Engineer: The target is a nucleotidyltransferase from Bacteroidales.

Target sequence: MKLIELNLQRILDLCRKHKVKTLSVFGSILTDRFNDQSDVDLLVDFEPIDHDTFDYVGNYFDLKDSLEQLFNRKVDLIEYGKNLNPIFKALVDKKKQLIYG

Starting minibinder sequence: QNLKLINGIYYLRINYKGKSYLVEAIYSKRYGKFLLYVYDEKEGESIIAMASPDTPPKISAELLEKFGKEILEKYFKLLQ

Backbone model:
């Protein structure tokens, strides 16, 4: 996970700015197959947000775009922590690594 | 078609690999894009939020179905 280690402080700053509760990596970044052409797969769970006073959809895209600029590659940002399918949750929980929260 | 608009959110039921899913699409004014969630209503709820880059500012049942199926394809690929 060199990409994460090299950028850790900036990742933490983005997570605080965008009201992230937890951020995890999964997928190829955790394997020897990860390279300069690989997408970065992230699982995000946001702090509780009042939709009437906070643009959470804009916040999602702001975070995604900022991470893509930081990593200079596509980021697949998957929201995690709501009524997630239990089978999917269990599989991803086995394969994820927490980086913030 | 069964596309519904409720409180500014678009809903559409789609079929994928013999199973029914609910797609929920929420518009971002700043990005001119939709954020989509996909639910499995019959076996339990599943939420996947994935941005489709370059989505048009106007959504239709056909576009929402296309994007919903693309998200489901990615979801099932992640299960492998």
């Amino acid at each position: 996970m060199k990409l994460i280690e090299l950028n850790l402080q900036r990742i933490l700053d983005l997570c605080r700015k965008h009201k992230v509760k937890t951020l995890s990596v999964f997928g190829s970044i955790l394997t020897d197959r990860f390279n300069d052409q690989s997408d970065v797969d992230l699982l995000v769970d946001f702090e509780p947000i009042d939709h009437d006073t906070f643009d959470y959809v804009g916040n999602y895209f702001d975070l995604k775009d900022s991470l893509e600029q930081l990593f200079n590659r596509k980021v697949d940002l998957i929201e995690y922590g709501k009524n997630l399918n239990p089978i999917f949750k269990a599989l991803v929980d086995k394969k994820k690594q927490l980086i913030y929260g | 078609q069964n596309l519904k608009l409720i409180n500014g959110i678009y809903y559409l039921r789609i079929n994928y690999k013999g199973k029914s899913y609910l797609v929920e699409a929420i518009y971002s004014k700043r990005y001119g894009k939709f954020l989509l969630y996909v639910y499995d209503e019959k076996e339990g709820e599943s939420i996947i939020a994935m941005a489709s880059p370059d989505t048009p500012p106007k959504i239709s049942a056909e576009l929402l179905e296309k994007f919903g199926k693309e998200i489901l394809e990615k979801y099932f690929k992640l299960l492998q």

Analyst: All structures and binding effects discussed here are computed predictions, not experimental measurements.

Engineer: The first design carries S46G. Binder Ser46 sits in a loop and only grazes target Asn83 and Leu84. What does removing its side chain do?

Analyst: The predicted effect is neutral, so the starting design remains the template, the best so far and the base for the next substitution. Gly46 brushes the same residues plus target Asn85, which suggests the serine side chain contributes little.

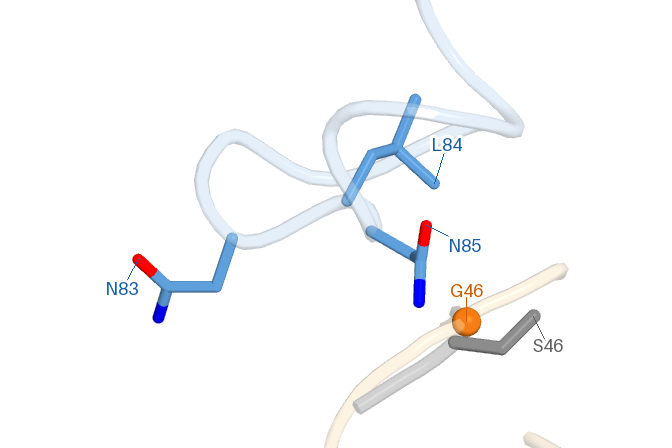
S46G near target Asn83, Leu84 and Asn85, with the old side chain in gray, the new residue in orange and target residues in blue. Here and below, any dashes link polar atoms that lie close in one sampled model; the text goes by what most predictions agree on, which may be fewer bonds.

Engineer: What about R30K? Arg30, in a binder loop, forms salt bridges with target Asp55 and Asp62.

Analyst: The two designs are about level by the score, and the template keeps arginine. Lys30 pairs only with Asp62, so the bridge to Asp55 appears dispensable.

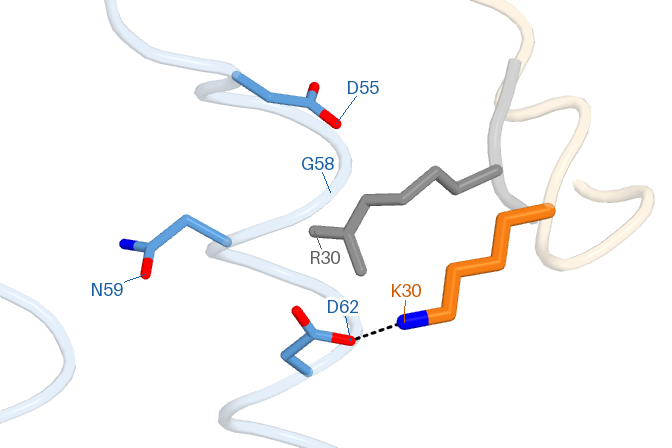
R30K with target Asp55, Gly58, Asn59 and Asp62.

Engineer: E45Q removes the charge from binder Glu45, a loop residue resting against target Asn83. How does it fare?

Analyst: Predicted affinity is essentially unchanged, and the substitution is not kept. Gln45 lies against target Asn83 and Leu84 and hydrogen-bonds to the backbone of Asn85. A negative charge does not seem necessary here.

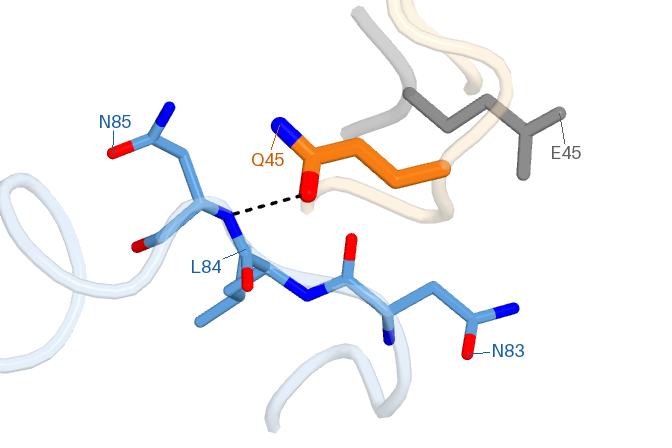
E45Q beside target Asn83, Leu84 and Asn85.

Engineer: S46L puts a larger, nonpolar side chain where binder Ser46 skims target Asn83 and Leu84. What follows?

Analyst: It is expected to enhance affinity, and this design becomes the template. Leu46 settles against target Gly81, although binder Tyr37 loses its hydrogen bond to target Glu79. Glycine leaves its backbone accessible, and leucine may cover that surface in a way that neither serine nor glycine at position 46 can.

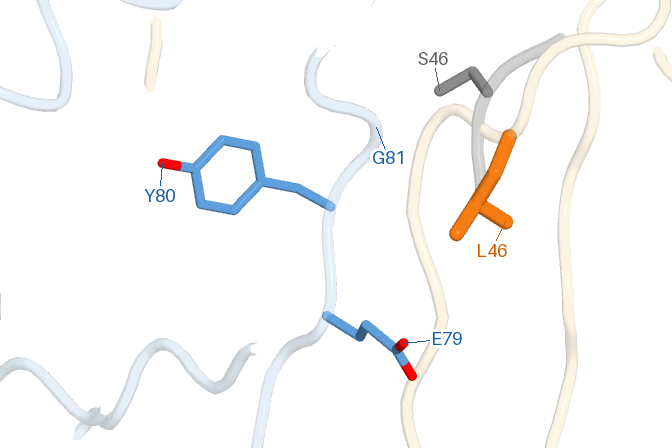
S46L with target Glu79, Tyr80 and Gly81, the old binder overlaid on the new pose.

Engineer: On the binder helix, Tyr75 leans on target Phe88. What happens when Y75F removes its hydroxyl?

Analyst: This design is expected to be a stronger binder, so the template now carries both S46L and Y75F. Phe75 contacts target Leu84 instead, while binder Tyr37 loses contact with target Tyr56. A ring with no polar group to bury probably suits this hydrophobic patch better.

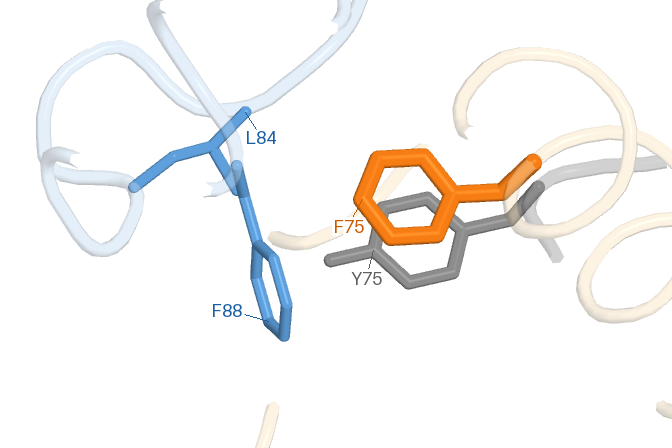
Y75F with target Leu84 and Phe88.

Engineer: Y31F makes the same change in a binder loop. Tyr31 touches target Phe61 and Asp65 and hydrogen-bonds to Asp62. What is the result there?

Analyst: The predicted effect is negative, and Tyr31 stays. Phe31 lies against all three target residues but cannot form the hydrogen bond. This hydroxyl has a carboxylate partner, which likely explains why removing it is costly here.

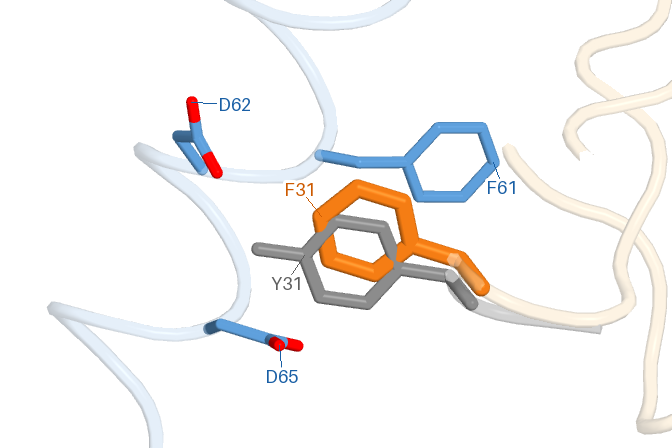
Y31F with target Phe61, Asp62 and Asp65.

Engineer: And Y31T? It offers a hydroxyl on a short side chain, in place of the tyrosine reaching target Phe61, Asp62 and Asp65.

Analyst: That design is far inferior to the template by the score. Thr31 retains only Phe61, and the binder shifts. Its Leu35 gains target Tyr56, but its Glu45 and Leu46 lose target Asn83 and Gly81, respectively. Threonine is presumably too short to replace either the ring's surface or the bond to Asp62.

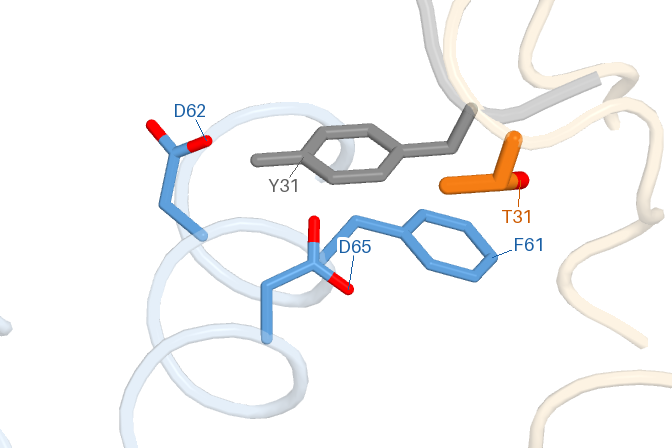
Y31T beside target Phe61, Asp62 and Asp65.

Engineer: Ala51, on the binder's fifth strand, nestles among target Tyr60, Phe61 and Lys64, and its backbone hydrogen-bonds to Tyr60. What does A51V do?

Analyst: It is computed to be strongly unfavorable and is dropped. Val51 keeps those neighbors, but the bond to Tyr60 passes to the backbone of binder Ala49. Despite some added contacts elsewhere, binder Ile47 loses its backbone bond to target Gly81, and binder Lys74 its salt bridge to target Asp41. The branched side chain may nudge the strand out of place.

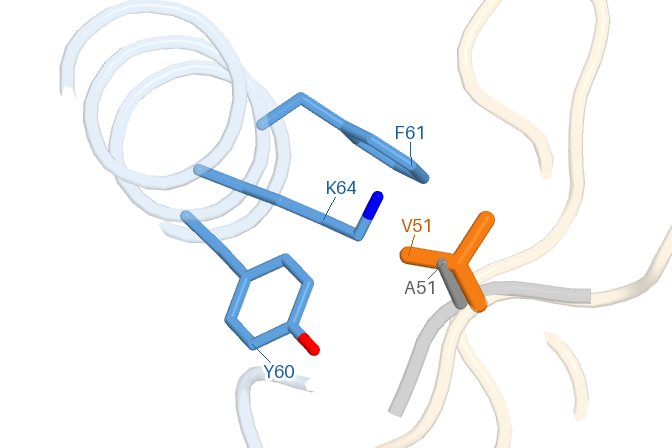
A51V among target Tyr60, Phe61 and Lys64.

Engineer: Next door, binder Met50 lies across target Asp76 and Ile78. How does M50N compare?

Analyst: It is expected to reduce affinity sharply, so methionine stays. Asn50 makes only glancing contact with target Tyr60, Asp76, Leu77 and Ile78. Binder Ala51 also loses its packing with Tyr60, and binder Lys74 its bridge to target Asp41. A short polar amide probably cannot cover this target strand as the long, nonpolar methionine does.

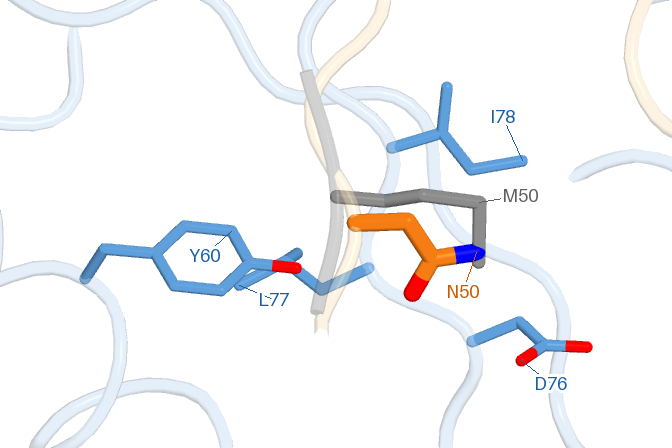
M50N with target Tyr60, Asp76, Leu77 and Ile78.

Engineer: In the current template, binder Glu45 both touches target Asn83 and hydrogen-bonds to it. What comes of E45L?

Analyst: The design is expected to be a much weaker binder and is set aside. It has no reliable predicted placement on the target, so there are no new contacts to interpret. Since glutamine is tolerated in the starting design, the trouble may be the loss of a hydrogen-bonding group more than the loss of charge.

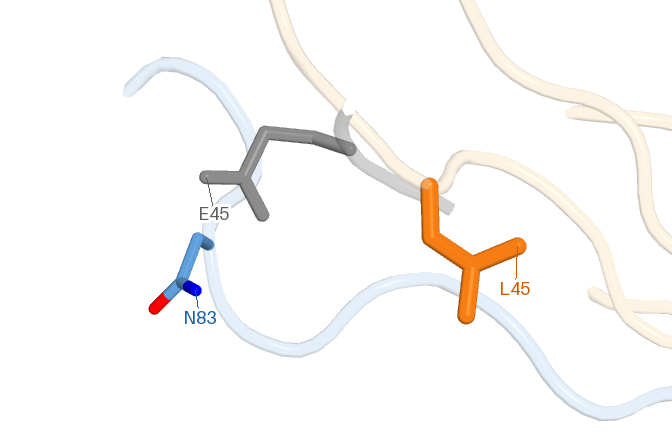
E45L near target Asn83, with the variant overlaid on the template's pose.

Engineer: Ser28, on the binder's third strand, sits against target Phe61. What is the effect of S28L?

Analyst: It is computed to be unfavorable, and the template keeps serine. Leu28 reaches target Val57 as well as Phe61, and binder Phe76 picks up target Phe88. Those gains do not explain the result, though a small residue may simply fit better against this target helix.

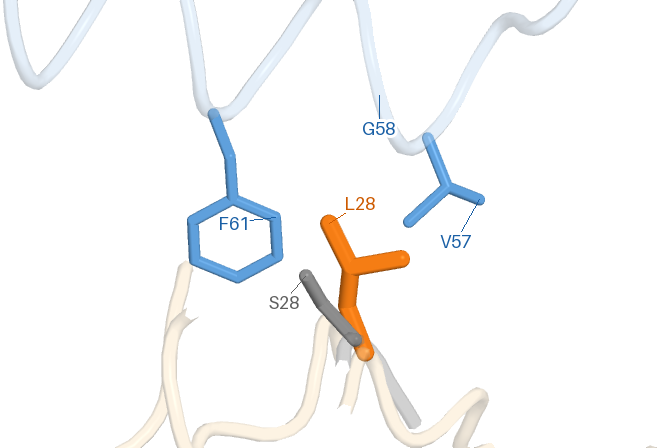
S28L with target Val57, Gly58 and Phe61.

Engineer: E45Y puts an aromatic residue where binder Glu45 hydrogen-bonds to target Asn83. Where does that land?

Analyst: It is roughly tied with the template by the score, so Glu45 remains. Tyr45 rests against target Asn83 and Leu84 without that hydrogen bond, so the bond itself looks optional. Glutamate, glutamine and tyrosine all have a polar tip that leucine lacks, which may be what matters beside this loop.

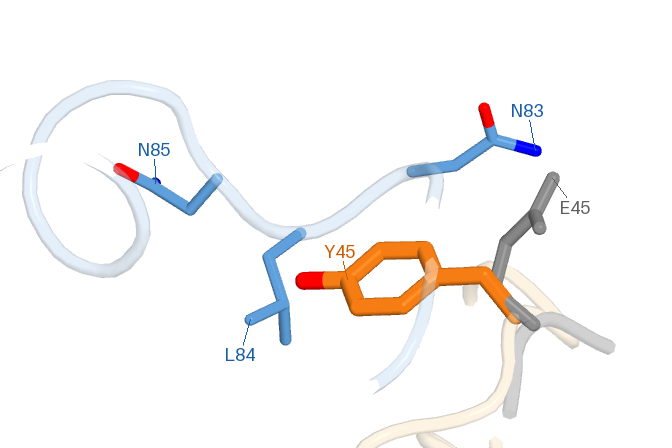
E45Y beside target Asn83, Leu84 and Asn85.

Engineer: Binder Ile47, on the fifth strand, shares a backbone-to-backbone hydrogen bond with target Gly81. What about I47F?

Analyst: The predicted effect is strongly negative, and isoleucine is retained. The binder adopts a different pose, in which Phe47 has no consistent contact with the target. Although the original bond uses only backbone atoms, the beta-branched isoleucine favors strand geometry and may help position them.

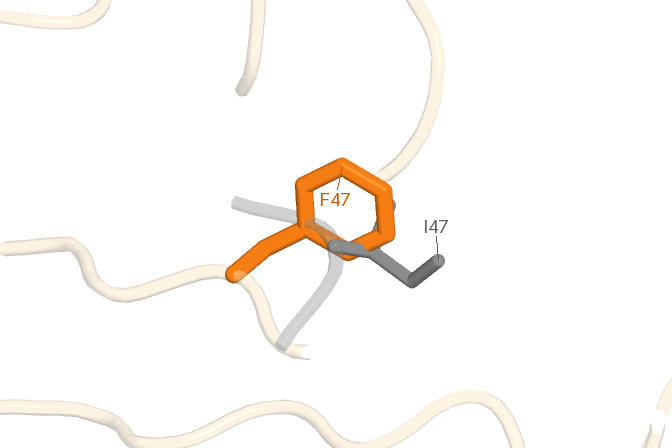
I47F with the old binder overlaid on the new pose and no target residue near enough to draw.

Engineer: Y31K places a positive charge where binder Tyr31 meets target Phe61, Asp62 and Asp65. How does that turn out?

Analyst: It is expected to reduce affinity and is not adopted. Lys31 touches Phe61 and forms a salt bridge with Asp65, but the hydrogen bond to Asp62 is gone. Like phenylalanine, lysine seems long enough to do part of tyrosine's job, which could be why both fare less badly than threonine.

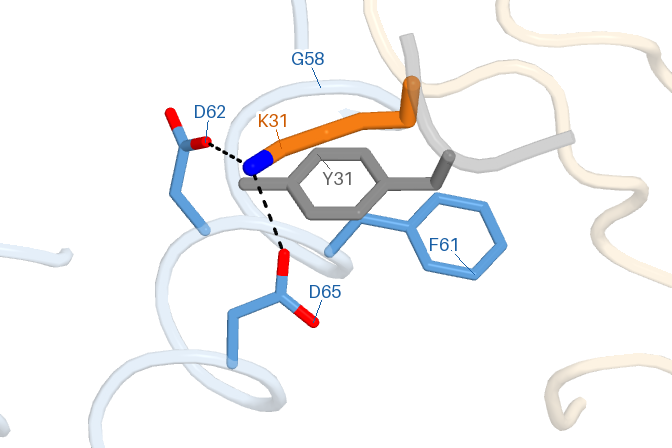
Y31K with target Gly58, Phe61, Asp62 and Asp65.

Engineer: Near the end of the binder helix, Leu79 contacts target Phe88 and Leu91. What does L79H give?

Analyst: A design that is inferior by the score, so leucine stays. His79 hydrogen-bonds to target Tyr80 and touches Tyr80, Phe88 and Val92, but leaves Leu91. The binder's strands also gain contacts with target Tyr56 and Tyr80. These additions apparently do not offset putting a polar ring into a hydrophobic patch.

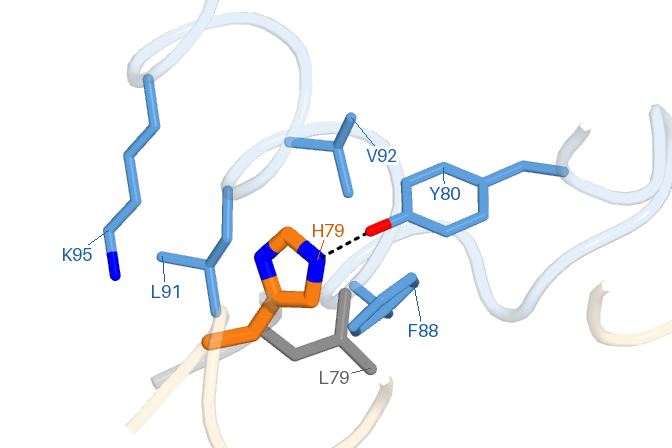
L79H with target Tyr80, Phe88, Leu91, Val92 and Lys95.

Engineer: D54N neutralizes binder Asp54, a loop residue with no persistent target contact. Does it matter?

Analyst: The computed effect is negligible, and the template is unchanged. Asn54 likewise has no lasting partner, though binder Tyr37 regains target Tyr56. The position probably lies too far from the interface for this change to count.

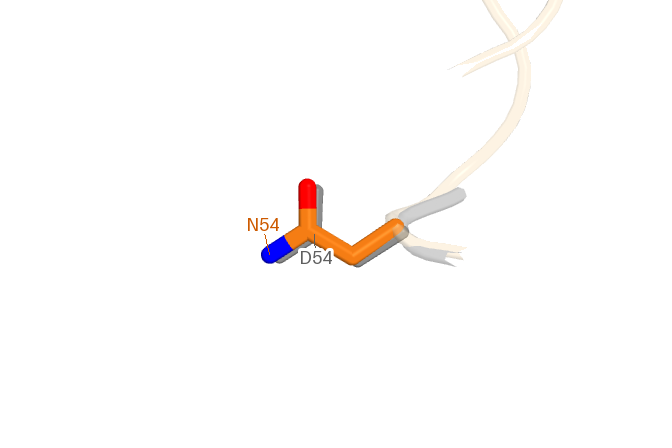
D54N, with no target residue close enough to show.

Engineer: I47Y puts tyrosine at the binder position whose backbone pairs with target Gly81. What is predicted?

Analyst: It is computed to be highly unfavorable, and Ile47 stays. No dependable binding arrangement emerges, so contacts cannot supply the reason. Together with I47F, it suggests that a bulky aromatic ring fits poorly here, with or without a hydroxyl.

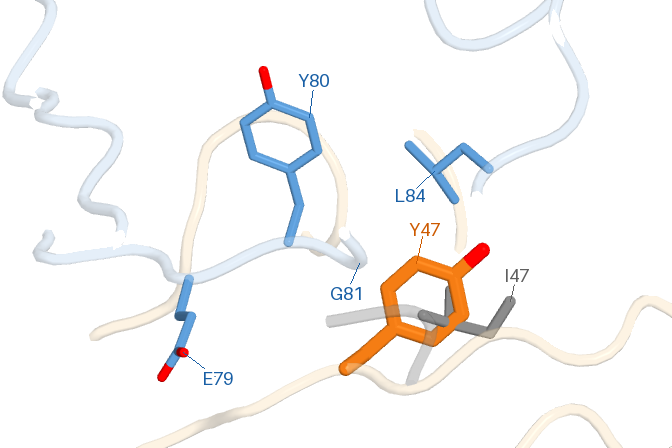
I47Y overlaid on the template's pose, with target Glu79, Tyr80, Gly81 and Leu84.

Engineer: On the same strand, binder Ala49 pairs its backbone with that of target Glu79. How does A49K do?

Analyst: The design is expected to be a far weaker binder, so alanine is kept. Lys49 preserves the backbone bond, adds a salt bridge to Glu79, and both touches and hydrogen-bonds to target Tyr56. The contacts do not account for the drop. One possibility is that confining lysine and stripping away its water costs more than these interactions return.

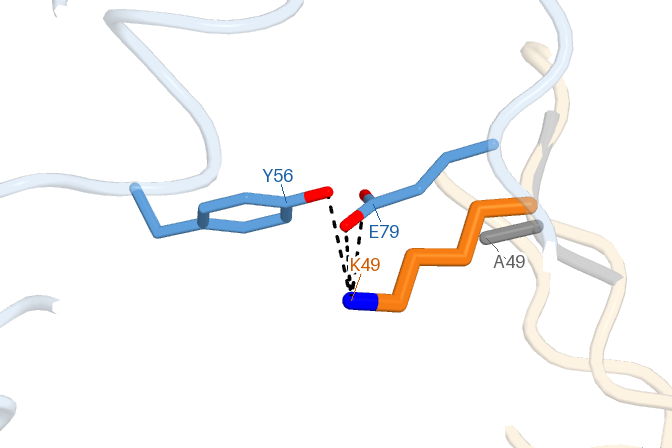
A49K with target Tyr56 and Glu79.

Engineer: F75V trades the ring of binder Phe75, which rests on target Leu84, for a smaller nonpolar side chain. What happens?

Analyst: It is expected to reduce affinity greatly and is not carried forward. The binder cannot be placed on the target with any certainty. Valine may lack the reach of phenylalanine or tyrosine, and its branching is also less suited to a helix.

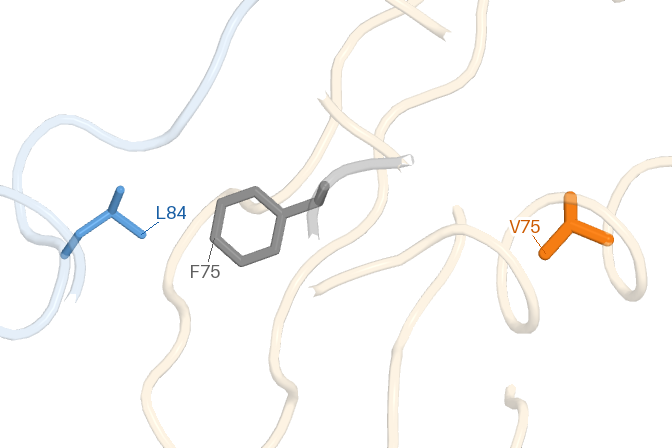
F75V near target Leu84, with the variant overlaid on the template's pose.

Engineer: Which design is best overall?

Analyst: The template carrying S46L and Y75F. It is far superior to the starting design by the score, and its interface is predicted with confidence.

Final sequence: QNLKLINGIYYLRINYKGKSYLVEAIYSKRYGKFLLYVYDEKEGELIIAMASPDTPPKISAELLEKFGKEILEKFFKLLQ

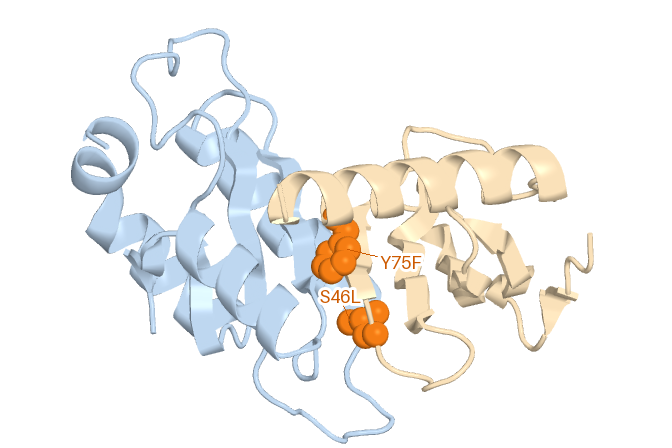
The whole final complex, with the target in pale blue, the binder in pale orange and the substituted side chains Leu46 and Phe75 as orange spheres.

Engineer: So what does this target want from a binder?

Analyst: The predictions favor a binder strand running along the target, with backbone hydrogen bonds from Ile47, Ala49 and Ala51 to target Gly81, Glu79 and Tyr60, respectively. Among the residues tried, that strand does best with isoleucine at 47 and small side chains at 49 and 51. Nonpolar Ile48 and Met50 cover target Ile78, and Leu46 extends the contact to target Gly81.

On one side, binder Ser28, Tyr31, Lys33 and Leu35 surround target Phe61, while binder Arg30 and Tyr31 engage target Asp62. Position 31 favors both the ring and the hydroxyl of tyrosine, whereas 30 accepts arginine or lysine. On the other side, the binder helix presents hydrophobic Phe75, Leu78 and Leu79 to target Leu84, Phe26, Phe88 and Leu91, and its Lys74 bridges target Asp41 and Asp76. Binder position 45 tolerates varied side chains with a polar tip.

The predictions argue against aromatic rings at binder position 47, larger residues at 28, 49 and 51, polar replacements at 50 and 79, leucine at 45, and short branched residues at 31 and 75. They favor a side chain whose size and polarity suit its site over one that merely adds contacts.